Antibody Fv variants against the LexA repressor

Our target is the LexA repressor: MSKTSESKQMAVLRFIYERVNEKGYPPTVREIGEAVDLSSTSTVHGHISRLEKKGYIQKDPTKPRAIEVTPAGFEALGVETTPHQIPVLGTVTAGQPILAVQEATDYFPIPKELESFGGDLFMLTIRGESMINIGIMNGDQVIVRRQSSADNGDIIIAMTDENEATCKRFFKEADHYRLQPENDTMAPIILNNVSVLGKVVGLYRDMLFQ

Our starting binder is this antibody Fv: VH: QVQLQESGPGLVKPSETLSLTCTVSGFSIKGEFWHWVRQAPGKGLEWLGVIGEDVFANYNTPFTSRLTISVDTSKNQFSLKLSSVTAADTAVYYCARVEAWTFSHWGQGTLVTVSS VL: EIVLTQSPDFQSVTPKEKVTITCRASQSVGRFLHWYQQKPDQSPKLLIKHASTLQSGIPSRFSGSGSGTDFTLTINSLEAEDAATYYCQQSGLNTSTFGQGTKLEIK

Predicted starting complex, target first:
């Protein structure tokens, strides 16, 4: 391996790191070649293979395009490792402003399936029973991906017109929004406007003290 | 590549409305959180407010009566209107994108001067 | 309401020396504290996210530490290009606050 080839190899590693850190998914081989001034895709593939042999990146053959920089790769780049933790923010209670949730009180390990969302995740504790039909109970913790939009049927955390936080199933209908409880005894909330704070992507229930 | 560009009049008369638009390119505005930040000459950065996809926005407390932030997804733009301006509103105005709780992308900034 | 207070307001430093800038929050912000660099006539540039994580493309001479209320930005071997104003910033779910800034100049 020449000095020039090793220099290009580290440039490839840095570009993969930067793209995954910025976008949450790896660059294409073409994008790598353009970024490090390599016109041959076989040369780029060669660098990727050598980085993998050195243990600086890893692939998951069960997940398409799932290239990750390893702890050894972060060390080789001289960068501090990205936290693999989700901040646990306060509680979502009907009728309480979510703005009171400004600081993490704890941290939760990020599940492998959610690692691509990285720093866009937070966790809230649910109070109330509006979502019991889908198994979300009082005291459960939900993992939320920060996003300002939702698809019909998504479970979301939203601010209502009355500046109150809620966890409901989201529906955008012809001339209004419907926030649907998953509880047979509760009516939907009909709104002209809604601020989506995020989509619920996970559920955790601590059963250690039963 | 995400690029943000502020546009609007560079001069606004006192008591009138300051109006700016941020054009986003290389990335869809939908589903993200979009911010306005300003900086008076020789002063620090001042957060103004945020908007998501819908029109419901949150504003820094001193601006709640004068500030409106809006989004137009069909043009991939979001906008700021600040009413009843004074010389104290003279500043460079930045639009910014939040990613993983941080302002990772900023516009170039546009100076707006409030003067008769 | 969270207030961020930086120290010092201004510092004149010699190249190659270590520089330390502090940021104190009026209440705990956990690790939701970030650092930005702003050179004259330029937009702010993200340096450090979540107290200690280095942003892509930022030289390793920059580092951050702290949690809760007390945070530090460190430049381990100052270079001439590091002359700038530095800001800390906290983030909530739908709010943000900046510190007043720290201006670094090269002697």
């Amino acid at each position: 391996m020449s000095k020039t080839s090793e220099s290009k190899q580290m440039a490839v590693l840095r570009f993969i790191y930067e793209r995954v850190n910025e976008k949450g998914y790896p660059p294409t081989v073409r994008e790598i070649g353009e970024a490090v001034d390599l016109s041959s895709t076989s040369t780029v593939h060669g660098h990727i293979s050598r980085l993998e042999k050195k243990g600086y990146i890893q692939k998951d053959p069960t997940k398409p395009r799932a290239i990750e920089v390893t702890p050894a790769g972060f060390e080789a780049l001289g960068v501090e490792t990205t936290p693999h933790q989700i901040p646990v923010l306060g509680t979502v209670t009907a009728g309480q402003p979510i703005l009171a949730v400004q600081e993490a009180t704890d941290y939760f390990p990020i599940p492998k399936e959610l690692e691509s969302f990285g720093g866009d995740l937070f966790m809230l504790t649910i109070r109330g029973e509006s979502m019991i039909n889908i198994g979300i109970m009082n005291g459960d913790q939900v993992i939320v991906r920060r996003q300002s939009s939702a698809d019909n049927g998504d479970i979301i955390i939203a601010m209502t017109d009355e500046n109150e936080a809620t966890c409901k199933r989201f529906f955008k209908e012809a001339d209004h929004y419907r926030l649907q409880p998953e509880n047979d005894t509760m009516a939907p909330i009909i709104l002209n406007n809604v601020s989506v704070l995020g989509k619920v992507v996970g559920l955790y229930r601590d059963m250690l003290f039963q | 590549q995400v690029q943000l560009q502020e546009s609007g009049p560079g001069l606004v008369k006192p008591s009138e409305t300051l109006s700016l638009t941020c054009t986003v390119s290389g990335f869809s505005i939908k589903g993200e959180f979009w911010h306005w930040v300003r900086q008076a000459p020789g002063k620090g950065l001042e957060w103004l407010g945020v908007i998501g996809e819908d029109v419901f926005a949150n504003y820094n407390t001193p601006f709640t009566s004068r500030l409106t932030i809006s989004v137009d997804t069909s043009k991939n733009q979001f906008s700021l209107k600040l009413s009843s301006v004074t010389a104290a509103d003279t500043a460079v105005y930045y639009c910014a994108r939040v990613e993983a709780w941080t302002f990772s992308h900023w516009g170039q900034g546009t100076l707006v001067t409030v003067s008769s | 309401e969270i207030v961020l207070t930086q120290s010092p307001d201004f510092q004149s430093v010699t190249p190659k020396e270590k520089v330390t800038i502090t940021c104190r929050a009026s209440q705990s912000v956990g690790r939701f504290l970030h650092w930005y660099q702003q050179k004259p006539d330029q937009s702010p540039k993200l340096l450090i996210k979540h107290a200690s994580t280095l942003q892509s493309g930022i030289p390793s001479r920059f580092s951050g530490s702290g949690s809760g209320t007390d945070f530090t930005l460190t430049i381990n071997s100052l270079e001439a290009e590091d002359a700038a104003t530095y800001y800390c910033q906290q983030s909530g779910l739908n709010t943000s606050t900046f510190g007043q800034g720290t201006k670094l100049e090269i002697k």

HC and LC mark the binder's heavy and light chains, and residues without either label belong to LexA. Numbering runs sequentially along each chain and follows no antibody scheme. Every structure and outcome here is computed rather than measured.

The site combines strands and loops of LexA. In the starting model, the first two heavy-chain loops gather around S148 and the stretch from N193 to L197, while the third reaches G119, F122 and R146. The light chain covers P87, L89 and residues from I98 to Y107. This design is our first incumbent, the best so far, and each round modifies the incumbent and is compared with it.

We begin with HC G31D, and when it is modeled, the complex is greatly destabilized. The glycine's backbone hydrogen-bonds to S148, whereas the aspartate variant cannot be placed reliably. So close an approach may leave little room for a side chain.

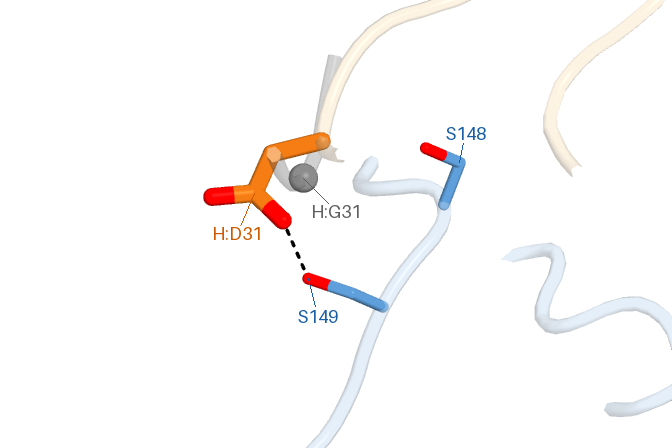
HC G31D beside S148 and S149, with the old residue in gray, the new in orange and target residues in blue. Throughout, dashed lines are the polar contacts of just the one model drawn; the discussion ignores those that don't recur across predictions.

Round two computes HC A100Y against the incumbent, and the outcome is about flat for binding. The alanine rests on G119, with a backbone hydrogen bond to D120. Tyrosine keeps G119 and reaches P83, but the pose shifts, losing both the D120 bond and one from LC T95 to Q102. Gains and losses may cancel, and we keep alanine.

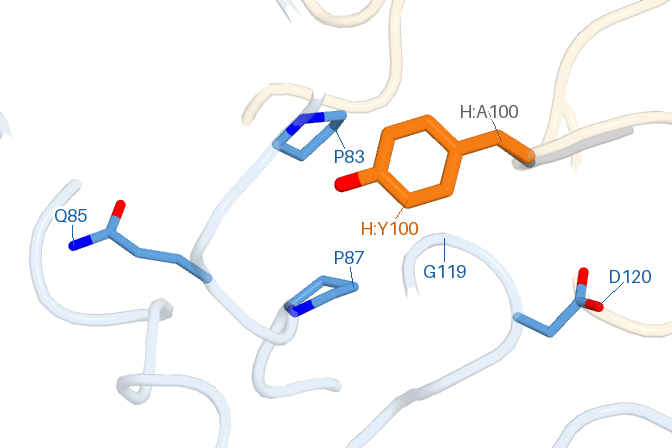
HC A100Y with P83, Q85, P87, G119 and D120, the old binder overlaid on the new pose.

Next we examine HC F33Y/LC S52A, and predicted binding is diminished. HC F33 lies against Q147, S148 and L197, while LC S52 only grazes E80. The added hydroxyl may be awkward to bury, but with paired substitutions and no dependable pose, we cannot assign the loss to either.

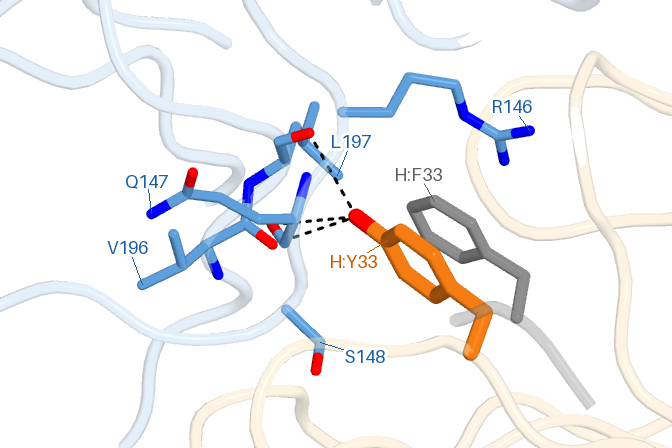
HC F33Y with R146, Q147, S148, V196 and L197.

In round four, the prediction places HC A100S roughly level with the incumbent. Serine still touches G119, but as with tyrosine, the pose moves and the bonds to D120 and Q102 disappear. The position seems tolerant of quite different sizes. Alanine stays.

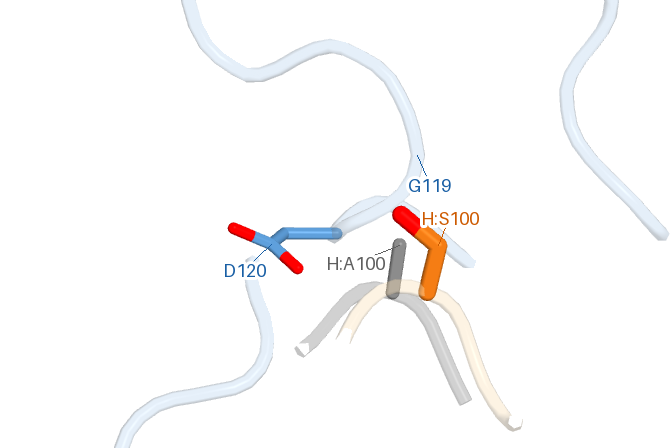
HC A100S beside G119 and D120.

According to the structural model, our next substitution, LC L93Q, sharply decreases binding. The leucine sits among L89, I98 and F122, and its backbone bonds to R146. The variant has no trustworthy pose, but a polar amide is plausibly a poor partner for that hydrophobic patch.

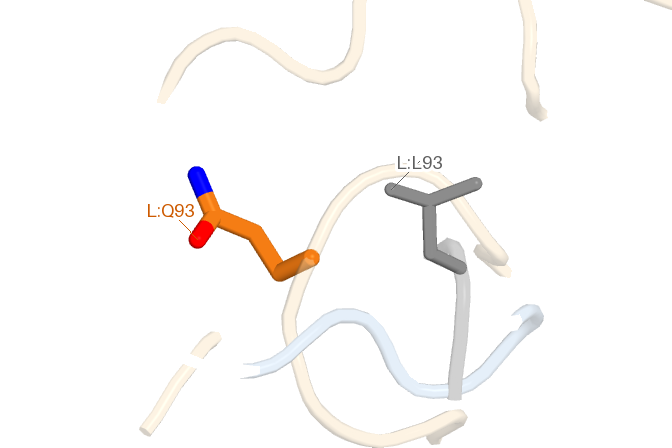
LC L93Q, the old binder overlaid on the new pose, with no target residue near enough to draw.

When HC F33Q/LC L93S is modeled in round six, the complex is strongly destabilized. Polar side chains replace both the ring against L197 and the leucine against L89, I98 and F122, and the binder's placement becomes uncertain. Lost hydrophobic packing is a likely cause, though we cannot divide it between the substitutions.

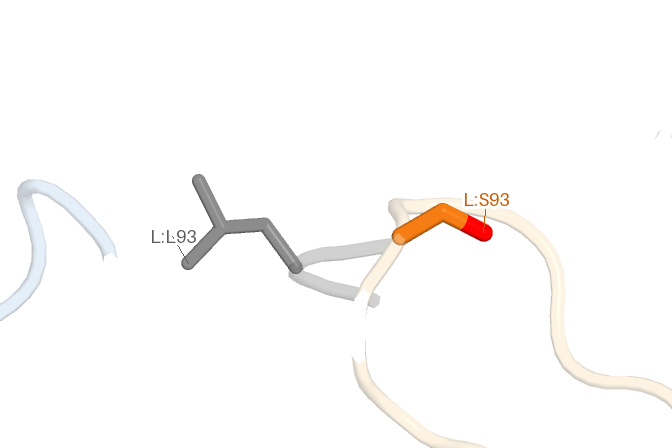
LC L93S, the old binder overlaid on the new pose, with no target residue within drawing range.

Round seven tries HC G31T/LC G92Q, and the computed outcome is heavily negative for binding. HC G31 bonds to S148, and LC G92 brushes Q102 and R146. With side chains added to both, the model finds no convincing arrangement. Crowding near S148 would also fit round one, but either substitution could be responsible.

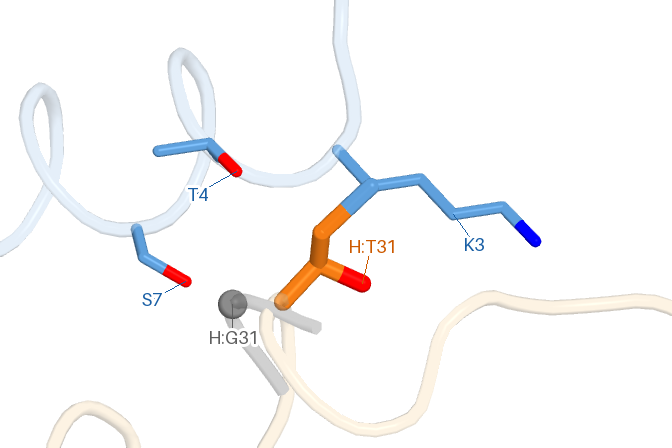
HC G31T with K3, T4 and S7, the old binder overlaid on the new pose.

Now we examine HC F56I/LC N94L, and predicted binding is enhanced. Where HC F56 touches S195, isoleucine also reaches M159 and L197. LC N94 leans on L99, whereas leucine meets L197 and makes a backbone hydrogen bond to Q102. Aliphatic packing around L197 may outweigh the loss of a bond from HC D54 to Y177. Neither substitution is tested alone, and both go forward in the new incumbent.

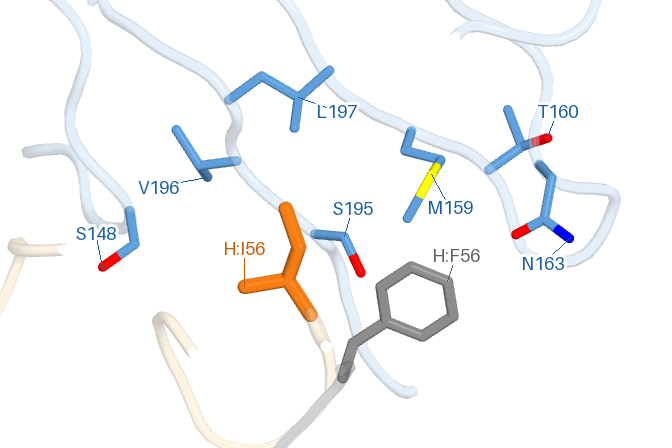
HC F56I with S148, M159, T160, N163, S195, V196 and L197.

In round nine, the prediction places HC A57P far above the incumbent. Neither alanine nor proline makes steady contact with LexA, but the pose shifts. HC E53 gains a hydrogen bond to S149, and HC D54 gains packing on S149 and a backbone-to-backbone bond with S148, while LC T95 releases Q102. Proline restricts the backbone, so it may hold this loop in a shape that suits the target. We carry it forward.

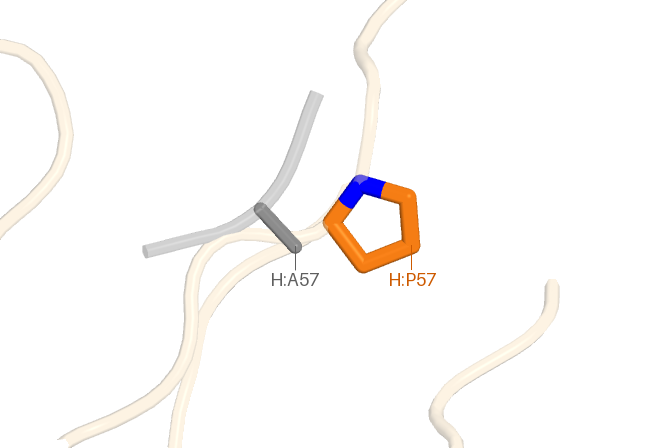
HC A57P, with no target residue close enough to draw.

Round ten brings LC T95N, which according to the model greatly decreases binding. The threonine by now has no lasting target contact, and asparagine only skims LexA's A100. Nearby, LC L93 loses its packing on I98. Direct contacts do not explain so large a drop, though the branched threonine may help shape the loop.

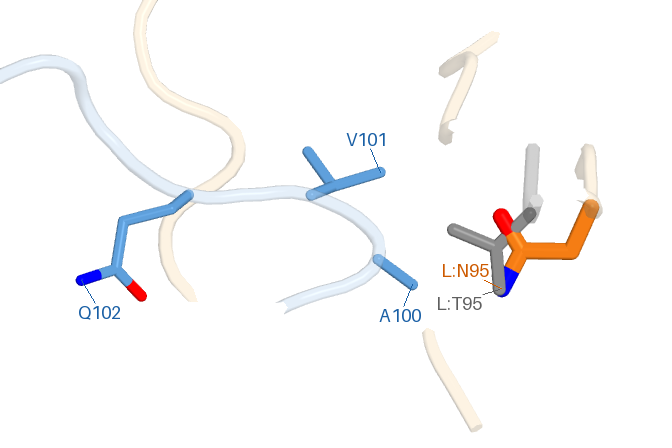
LC T95N with target residues A100, V101 and Q102.

When LC L94I is modeled, the complex is severely destabilized. Leucine packs against L197, while isoleucine makes only glancing contact with R146, M159 and L197. HC I56 also loses a backbone-to-backbone bond that it now makes with V194. These side chains are isomers, so shape probably matters: branching next to the backbone may spoil the fit. Leucine stays.

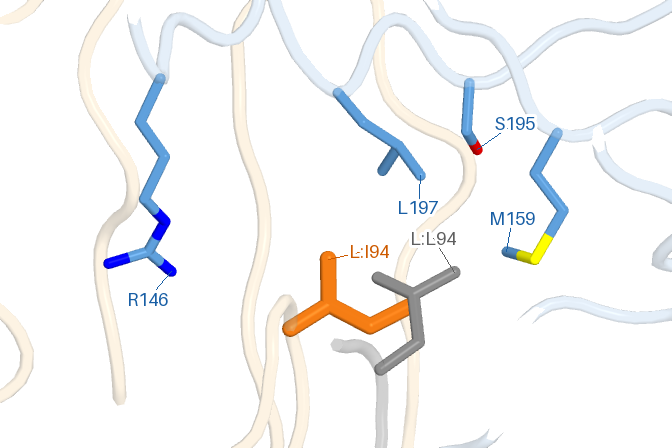
LC L94I with R146, M159, S195 and L197.

Round twelve computes LC F32L against the incumbent, and the outcome is positive for binding. Both side chains rest on P87, but with leucine, LC G30 gains a backbone-to-backbone hydrogen bond with A104. The smaller residue may let the loop settle closer while preserving the nonpolar contact. This becomes the incumbent.

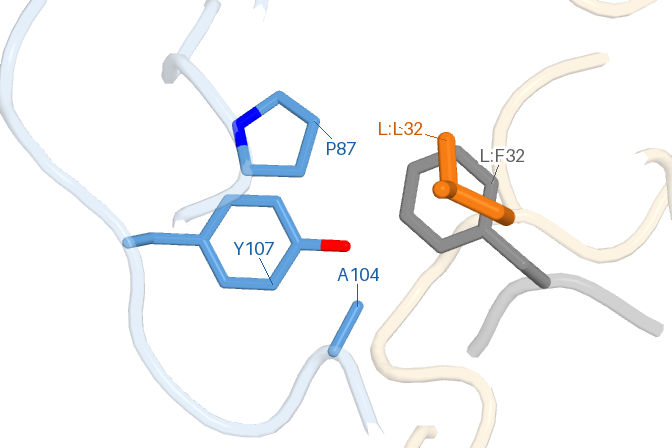
LC F32L with P87, A104 and Y107.

Next we examine HC D54Y, and predicted binding is essentially unaffected. Aspartate forms a salt bridge with K172 and, in this incumbent, a hydrogen bond to Y177. Tyrosine gives up both, and HC E53 loses its bond to S149. However, the ring adds F170 to the existing packing, and the backbone bonds with S148 and V196 survive. Extra packing may repay the lost polar contacts. We keep aspartate.

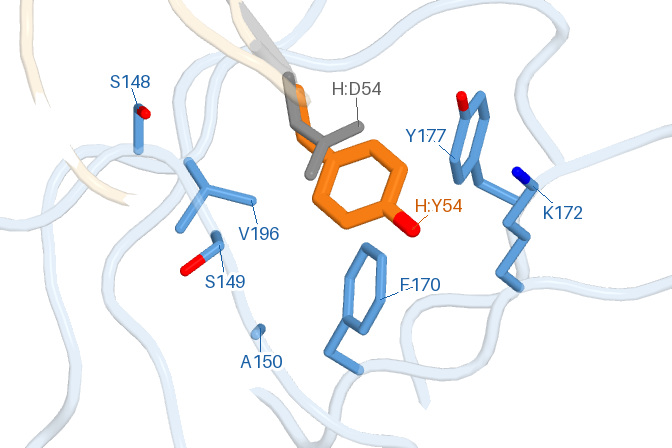
HC D54Y with S148, S149, A150, F170, K172, Y177 and V196.

In round fourteen, the prediction places HC I56P below the incumbent. Isoleucine now lies against D161, N193 and V194, and its backbone bonds to V194 and S195. Proline only packs against S195. HC D54 also loses its packing on K172, although HC V55 picks up S195 and V196, and LC S28 picks up E103. Proline lacks an amide hydrogen, which probably hinders pairing with this strand. Isoleucine stays.

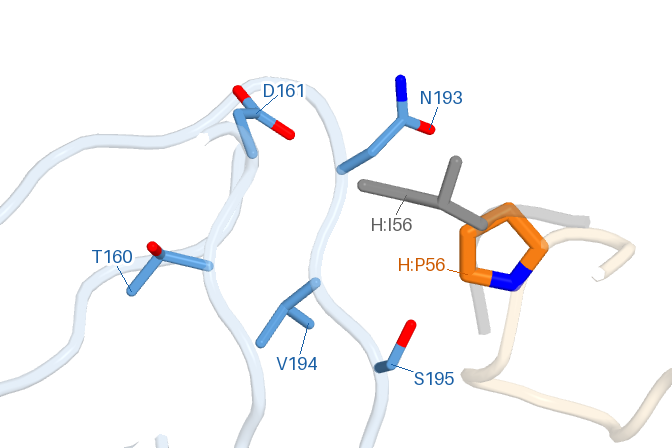
HC I56P with T160, D161, N193, V194 and S195.

According to the structural model, LC R31K/S52E leaves binding about unchanged. Lysine preserves the arginine's packing and backbone bond with Y107, as suits another long, basic residue. Glutamate drops the serine's hydrogen bond to T82, while LC S56 gains contact with E80. The effects may be small or may offset each other, and the incumbent stands.

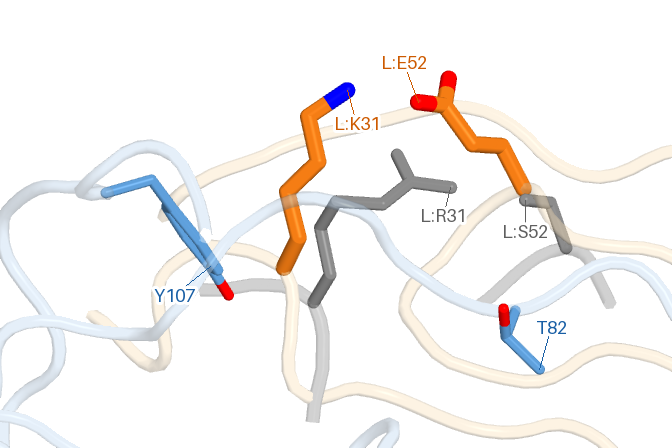
LC R31K/S52E with T82 and Y107.

The best design overall carries HC F56I/A57P and LC F32L/N94L, and is predicted to bind far better than the start, with a confidently modeled interface: VH: QVQLQESGPGLVKPSETLSLTCTVSGFSIKGEFWHWVRQAPGKGLEWLGVIGEDVIPNYNTPFTSRLTISVDTSKNQFSLKLSSVTAADTAVYYCARVEAWTFSHWGQGTLVTVSS VL: EIVLTQSPDFQSVTPKEKVTITCRASQSVGRLLHWYQQKPDQSPKLLIKHASTLQSGIPSRFSGSGSGTDFTLTINSLEAEDAATYYCQQSGLLTSTFGQGTKLEIK

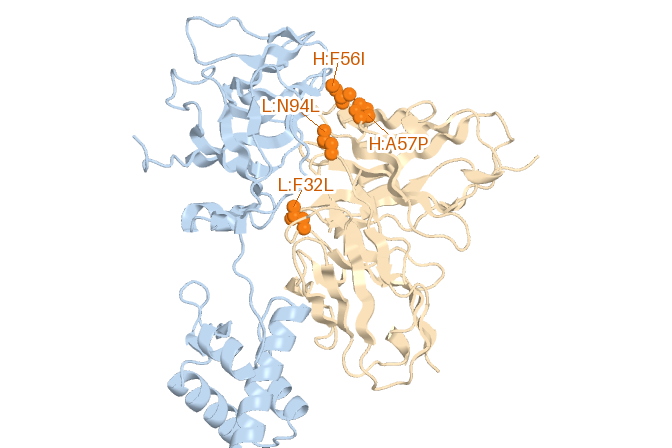
The whole final complex, with LexA in pale blue, the binder in pale orange and side chains that differ from the start as orange spheres.

So what does LexA want from a binder? The predictions favor close backbone pairing with S148, V194 and V196, supplied by HC G31, HC D54 and HC I56, with proline at HC 57 apparently supporting the loop. They also favor hydrophobic side chains of a particular shape: leucine at LC 93 against L89 and F122, leucine at LC 94 against L197, and leucine over phenylalanine at LC 32 against P87. The aromatic rings of HC F33 and HC W101 both meet R146, although the first is never changed alone and the second is never changed at all.

There is latitude at HC 100, which accepts alanine, serine or tyrosine, and at HC 54, which accepts aspartate or tyrosine. The predictions argue against replacing the glycine at HC 31, and against polar side chains at LC 93, isoleucine at LC 94 and proline at HC 56. They also favor threonine over asparagine at LC 95, even though it makes no steady contact with LexA in the best design.